How does a protein grip a patch where greasy leucines lie right beside a charged arginine and aspartate? It has to cover the hydrocarbon without leaving those charges stranded. That is the problem posed by our target, a tyrosine specific protein phosphatases domain-containing protein from Eubacteriales. All the structures and binding outcomes here come from computation, and none has been measured.

The target sequence is: MPPIFASCRNTRPLLPDSWRFVRSDVPTAVSEEERRWMLERGLRTVVDLRQPQERRQKPCPLEEDARFVYRCMPVTGGSAVPACPQEVPLSYLRMADAQMERILDTIWNAEGGVLFFCSAGKDRTGVVSALLLRRAGRSREEILRDYMQSAENLREMLEAYARRTGADIRVITPQPEYMETFLDAAAGFPV

Our starting binder is a nanobody, numbered sequentially along its chain: QVQLVESGGGLVQPGGSLRLSCAASGRIPSSVLMNWVRQPPGKGLEWVSGIFWRANYTVYADSVEGRFTIIRDNDKKMVYLQMTSLKTEDTAVYYCAKDNGEYFMTVEGVDSEGQGTQVTVSS

Predicted complex (target, then binder):
């Protein structure tokens, strides 16, 4: 059985053959079978990257399950849609601060596996994922490949969002140049 | 709290060059965008350029791209604006400002309380 939550579109492990780092969009429903599956694999730590108001509007039920260690660690910025494609890397660079260092250290040093997510699991989660992969010594190509999986996983949702809101599909869809620009500009992060 | 002091303005001829300085005091957050904005005579503020304090990324308004260069010196806590090929339209009071955490590449995205430095481009 795939480890995908029925309520999610963008759940996957970062590393081959490992449940140490599992990225996702927000799980809004998690069945007892899905919870047992996580516990059997040691996936007991949950890191919610969203702002408090996002958590209140779209709760993750794992927050109320005492079998999991639930940590609310909001990424700085990243909850608003950038105005144009040129601002996407600016939005990612805003995230690269002391709070991001704490998030990375928490996920890296957790005992067992960590599930981490934002709303769609593409931007805030994408930046966290890229930085974890870089710390793990993975190549730029591997980082870009992982980042770009969100474009396919979320394609229908992003297209529907763009139709409903008028948002620029290129801004809201992962593009290789957004992550490449971030990685180049943030090469010295963390300090 | 970061305090910013602008200097280096003056009178130059069209086509000339000038380098503005912004001296920062206090602790500058690593993820902050440092900006130049300007106020032409009788007009509102315009955003000019930005640079991340601890990242290799710069952004420019269309009207100055290719002519102005924003530069930082982290050790000296300085931000510079190197202006070349100056035009009469560049006449303004120039302000240095940090971002306010909300917007990019716009005056709504900066906190500016400095006195500024006057640049006058005139024959």
């Amino acid at each position: 059985m795939p480890p995908i939550f029925a309520s999610c579109r963008n759940t996957r492990p970062l590393l081959p053959d490992s449940w140490r780092f599992v990225r996702s969009d927000v799980p809004t429903a998690v069945s007892e079978e899905e919870r047992r599956w996580m516990l059997e694999r040691g996936l007991r730590t949950v890191v919610d990257l969203r702002q408090p108001q996002e958590r209140r509007q779209k709760p993750c039920p794992l927050e109320e399950d005492a079998r999991f260690v639930y940590r609310c660690m909001p990424v700085t910025g990243g909850s608003a849609v950038p105005a144009c494609p040129q601002e996407v890397p600016l939005s990612y660079l805003r995230m690269a601060d002391a709070q991001m260092e704490r998030i990375l250290d928490t996920i890296w040093n957790a005992e067992g596996g960590v599930l981490f997510f934002c709303s769609a699991g593409k931007d805030r989660t994408g930046v966290v994922s890229a930085l974890l992969l870089r710390r793990a010594g993975r190549s730029r190509e591997e980082i870009l490949r992982d980042y770009m999986q969100s474009a396919e996983n979320l394609r229908e949702m992003l297209e529907a969002y763009a139709r409903r809101t008028g948002a620029d599909i290129r801004v809201i869809t992962p593009q290789p140049e957004y992550m490449e620009t971030f990685l180049d500009a943030a090469a010295g992060f963390p300090v | 709290q970061v305090q910013l002091v602008e200097s280096g303005g003056g009178l130059v001829q069209p086509g000339g060059s000038l380098r503005l300085s912004c001296a920062a005091s206090g602790r500058i957050p690593s993820s902050v965008l440092m900006n130049w904005v300007r106020q032409p005579p009788g007009k509102g503020l315009e955003w000019v350029s930005g640079i991340f304090w601890r990242a290799n990324y710069t952004v420019y308004a269309d009207s100055v791209e290719g002519r102005f260069t924003i530069i930082r010196d982290n050790d000296k806590k300085m931000v510079y604006l190197q202006m070349t090929s100056l035009k009469t339209e560049d006449t303004a009071v120039y302000y240095c400002a940090k971002d306010n955490g909300e917007y990019f590449m716009t005056v709504e995205g900066v906190d500016s309380e400095g006195q500024g430095t006057q640049v006058t481009v005139s024959s």

The binder's F52, Y57 and F104 gather around the target's L90, with L93 close by, and the binder's D99 pairs with the target's R94.

Our first mutant makes two swaps in the binder, A55K and D99W. A55 rests on the target's L93, and D99 holds that salt bridge to R94. As a variant of the starting design, this is predicted to be a far weaker binder. No reliable bound arrangement emerges. Losing the salt bridge could hurt, as could putting a charge beside a leucine, but we can't separate the two.

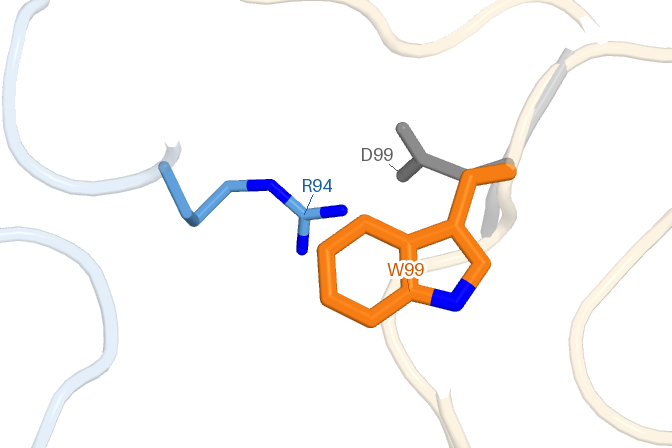
D99W is laid onto the earlier design's pose near the target's R94, with the old side chain gray, the new one orange and the target blue. Dashes in these pictures mark polar contacts in a single prediction; the text counts only contacts that most of the models share.

Next is Y57K, at a tyrosine that lies across the target's L90, L93, T181 and A185. Predicted affinity falls sharply from that of the start. The model can't place this binder with confidence, and a slim, charged lysine is probably a poor cover for so broad and nonpolar a surface.

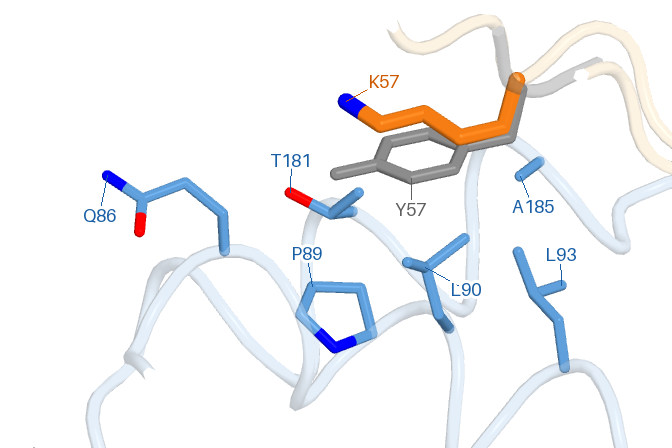
Y57K is overlaid on the earlier pose, among the target's L90, L93, T181 and A185.

M105H replaces a methionine that touches the target's L90. Swapping in histidine is expected to leave the binder weaker than the start. Its placement is uncertain, but a flexible, oily chain plausibly suits leucine better than a polar ring does.

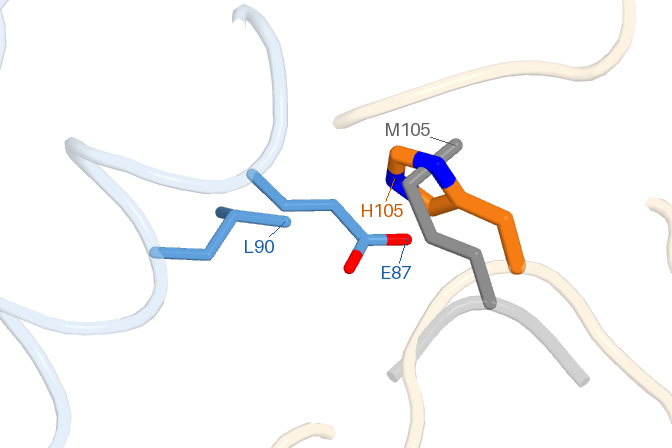
M105H is shown with the target's E87 and L90.

Now take A55L, at the alanine sitting against the target's L93. So here's the deal with this mutant: it is predicted to bind better than the start. Leucine keeps L93 and also reaches the target's A186, although the binder's S31 loses a backbone hydrogen bond to R94. The added nonpolar contact probably outweighs that loss. We carry A55L forward in the best design so far.

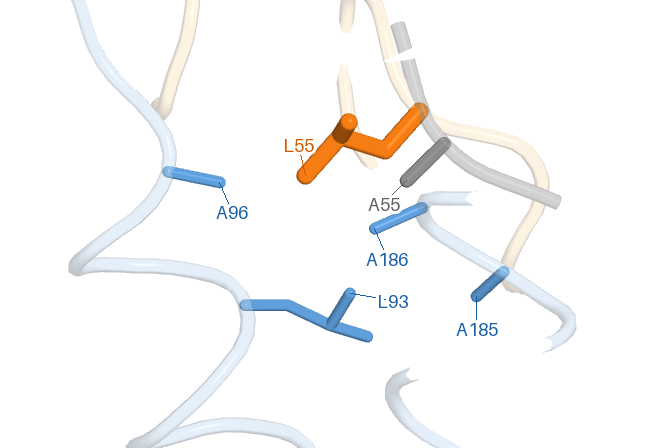
A55L is shown with the target's L93, A96, A185 and A186.

N56R changes a residue whose backbone hydrogen-bonds to the backbone of the target's A185. Compared with the best design so far, it is modelled as about equally effective. Arginine keeps that bond and also leans on A185. A bond between backbones presumably cares little about the side chain. We stay with asparagine.

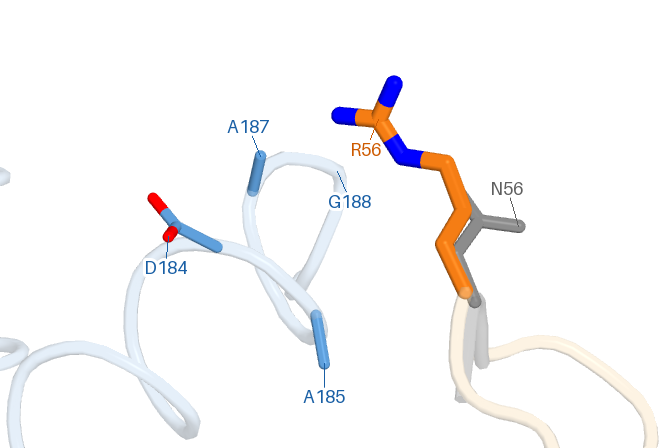
N56R appears beside the target's D184, A185, A187 and G188.

Then come S31Y and D99W together. S31 touches the target's R94, and D99 pairs with its charge. Computed affinity drops far below that of the best design so far, and no dependable pose is found. Both mutants containing D99W have fared badly, which hints that the salt bridge matters, but each carries another swap that could be responsible.

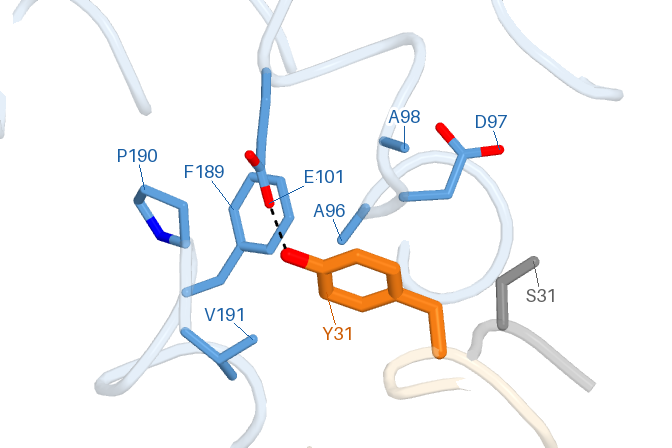
S31Y appears with target residues including A96, D97, A98 and F189.

D99A and G101A both alter partners of the target's R94, one making the salt bridge and the other a backbone hydrogen bond. Swapping in these alanines should, by the model, leave the binder weaker. A99 has no lasting contact with the target, and A101 only grazes R94. A loosened hold on the arginine is the likely cause, though neither swap is tested alone.

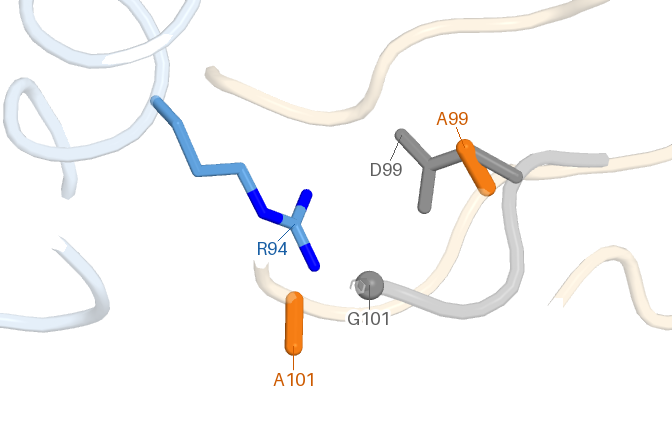
D99A and G101A are drawn with the target's R94.

What about F52W? In the best design so far, this phenylalanine meets the target's L90, L93 and R94. Here's how it comes out: predicted binding is worse. Tryptophan touches the same residues, and the binder's S31 even regains its backbone hydrogen bond to R94, so the contacts don't explain the loss.

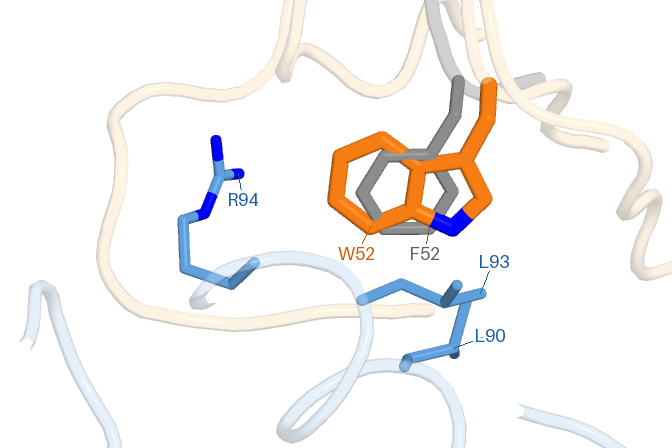
F52W is drawn with the target's L90, L93 and R94.

S31D alters the serine that rests on the target's R94. This variant is predicted to be a weaker binder than the best design so far. The new aspartate ends up against the target's D97, and repulsion between the two negative charges is a reasonable explanation.

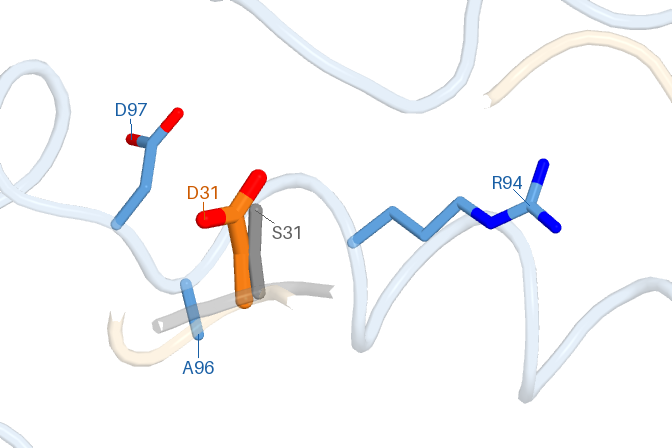
S31D is shown near the target's R94, A96 and D97.

S31F puts phenylalanine in place of that same serine beside R94. Modelled affinity decreases steeply, and the binder has no convincing placement. Perhaps a large ring can't be accommodated here, which would also fit the mutant containing S31Y.

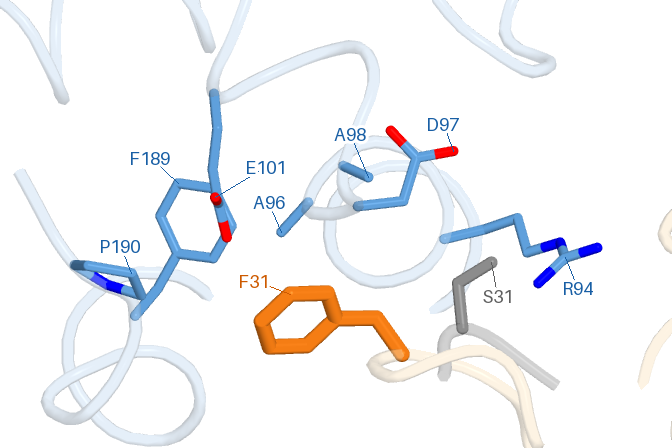
S31F is shown with target residues including R94, D97 and F189.

With F52I we return to the ring lying on the target's L90, L93 and R94. Swapping in isoleucine is expected to leave the binder far weaker, and we get no trustworthy pose to inspect. Since tryptophan also loses ground, the site seems to prefer phenylalanine's particular size and shape over mere greasiness.

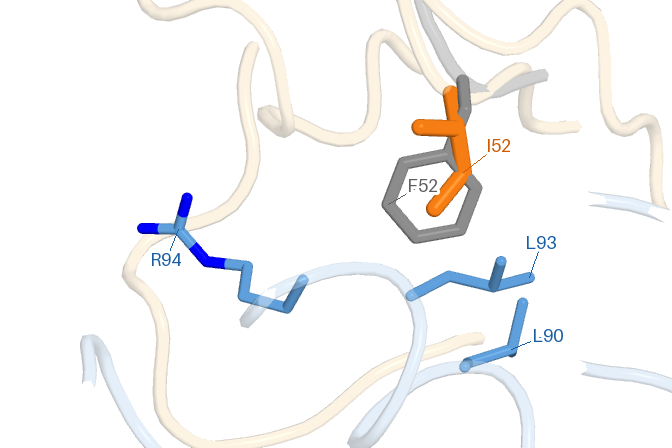
F52I appears with the target's L90, L93 and R94.

E102K reverses the charge of a glutamate that just brushes the target's R94. So here's the story with this one: it is predicted to bind better than the best design so far. Lysine only skims the target's A80 and R94, while the binder's N56 now settles against A185. Those light contacts offer no clear explanation. E102K joins A55L in the best design so far.

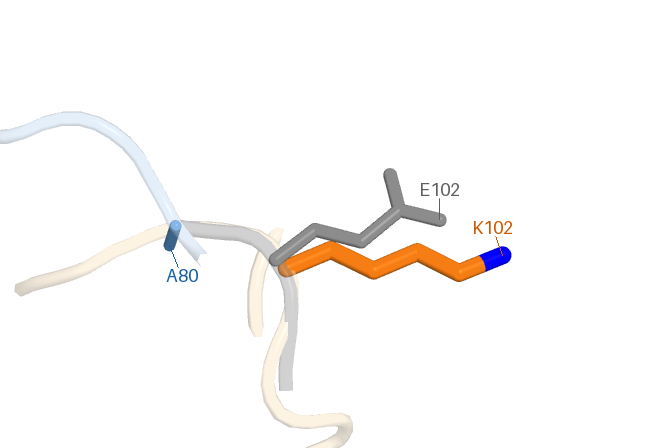
E102K appears with the target's A80.

T106S trims a threonine that makes no consistent contact with the target. As a variant of our updated design, it is computed to bind about equally well. Serine doesn't engage the target either, so the missing methyl group probably matters little. We keep threonine.

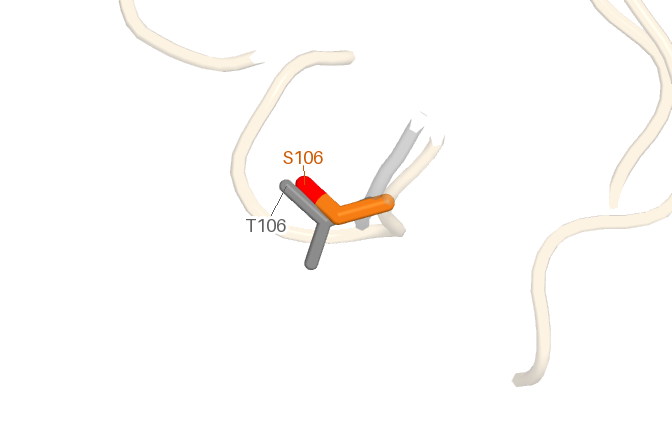
T106S is shown with no target residue near enough to draw.

Now we pair Y57V with M105Y. Y57 spans the target's L90, L93, T181 and A185, while M105 lies against its E87 and L90. Predicted affinity falls far below that of the best design so far, and the bound arrangement is unresolved. Valine may cover too little and tyrosine may fit poorly in methionine's place, but we can't apportion the blame.

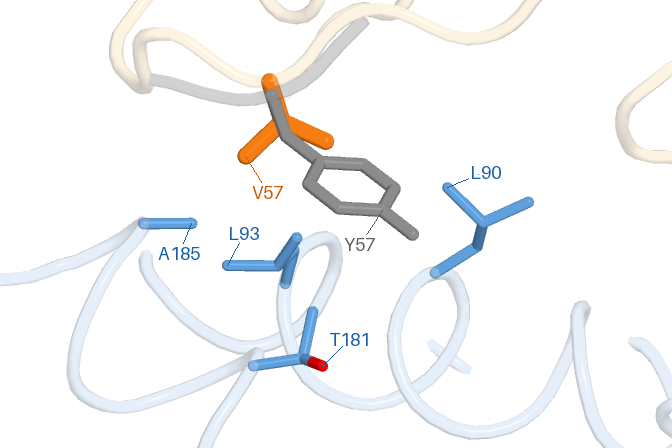
Y57V is superimposed on the earlier pose, with the target's L90, L93, T181 and A185.

Consider P29E with S31G. P29 has no stable contact, while S31 at this stage touches the target's R94 and D97 and hydrogen-bonds to the R94 backbone. Swapping in this pair is predicted to leave the binder stronger than the best design so far. E29 rests against D97, and G31 lightly brushes the target's L93, R94 and A96. The binder's S30 gains a hydrogen bond to the A96 backbone, while its F52 loses contact with R94. Glycine may let the loop resettle, but neither swap can claim the credit, and charge doesn't explain a glutamate next to D97. We keep both.

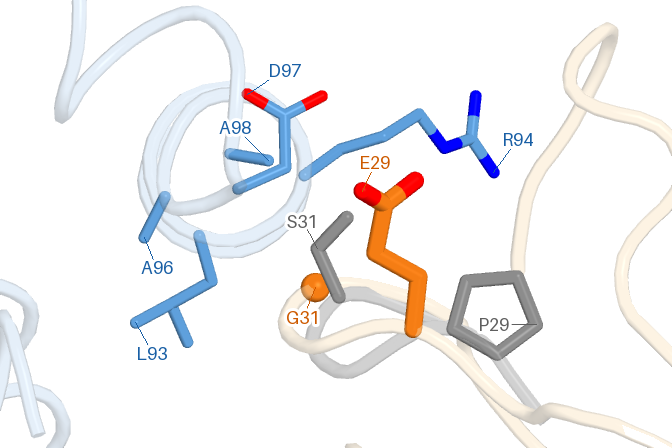
P29E and S31G are shown with the target's L93, R94, A96, D97 and A98.

The best design overall carries P29E, S31G, A55L and E102K. It has a confidently modelled interface and is predicted to bind far better than the start.

Its sequence is: QVQLVESGGGLVQPGGSLRLSCAASGRIESGVLMNWVRQPPGKGLEWVSGIFWRLNYTVYADSVEGRFTIIRDNDKKMVYLQMTSLKTEDTAVYYCAKDNGKYFMTVEGVDSEGQGTQVTVSS

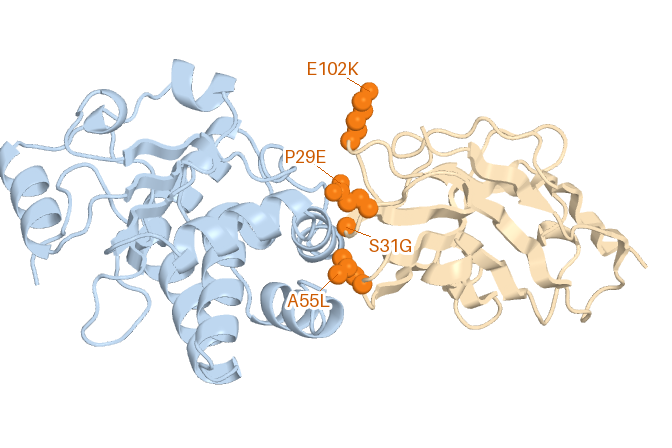
The whole final complex shows the target in pale blue and the binder in pale orange, with side chains that differ from the start as orange spheres.

So what does this target want? The predictions favor a fitted, largely nonpolar cover over its L90 and L93: on the binder, phenylalanine at 52, leucine at 55, tyrosine at 57 and methionine at 105, supported by V59 and F104. They favor holding the target's R94 with aspartate at 99 and backbone hydrogen bonds from G101 and Y103. They also prefer lysine to glutamate at 102, and glycine at 31 together with glutamate at 29, while 56 and 106 tolerate the swaps tried. They advise against a bulky ring or an aspartate at 31, against reshaping 52, against lysine at 57 or histidine at 105, and against stripping the target's arginine of its partners.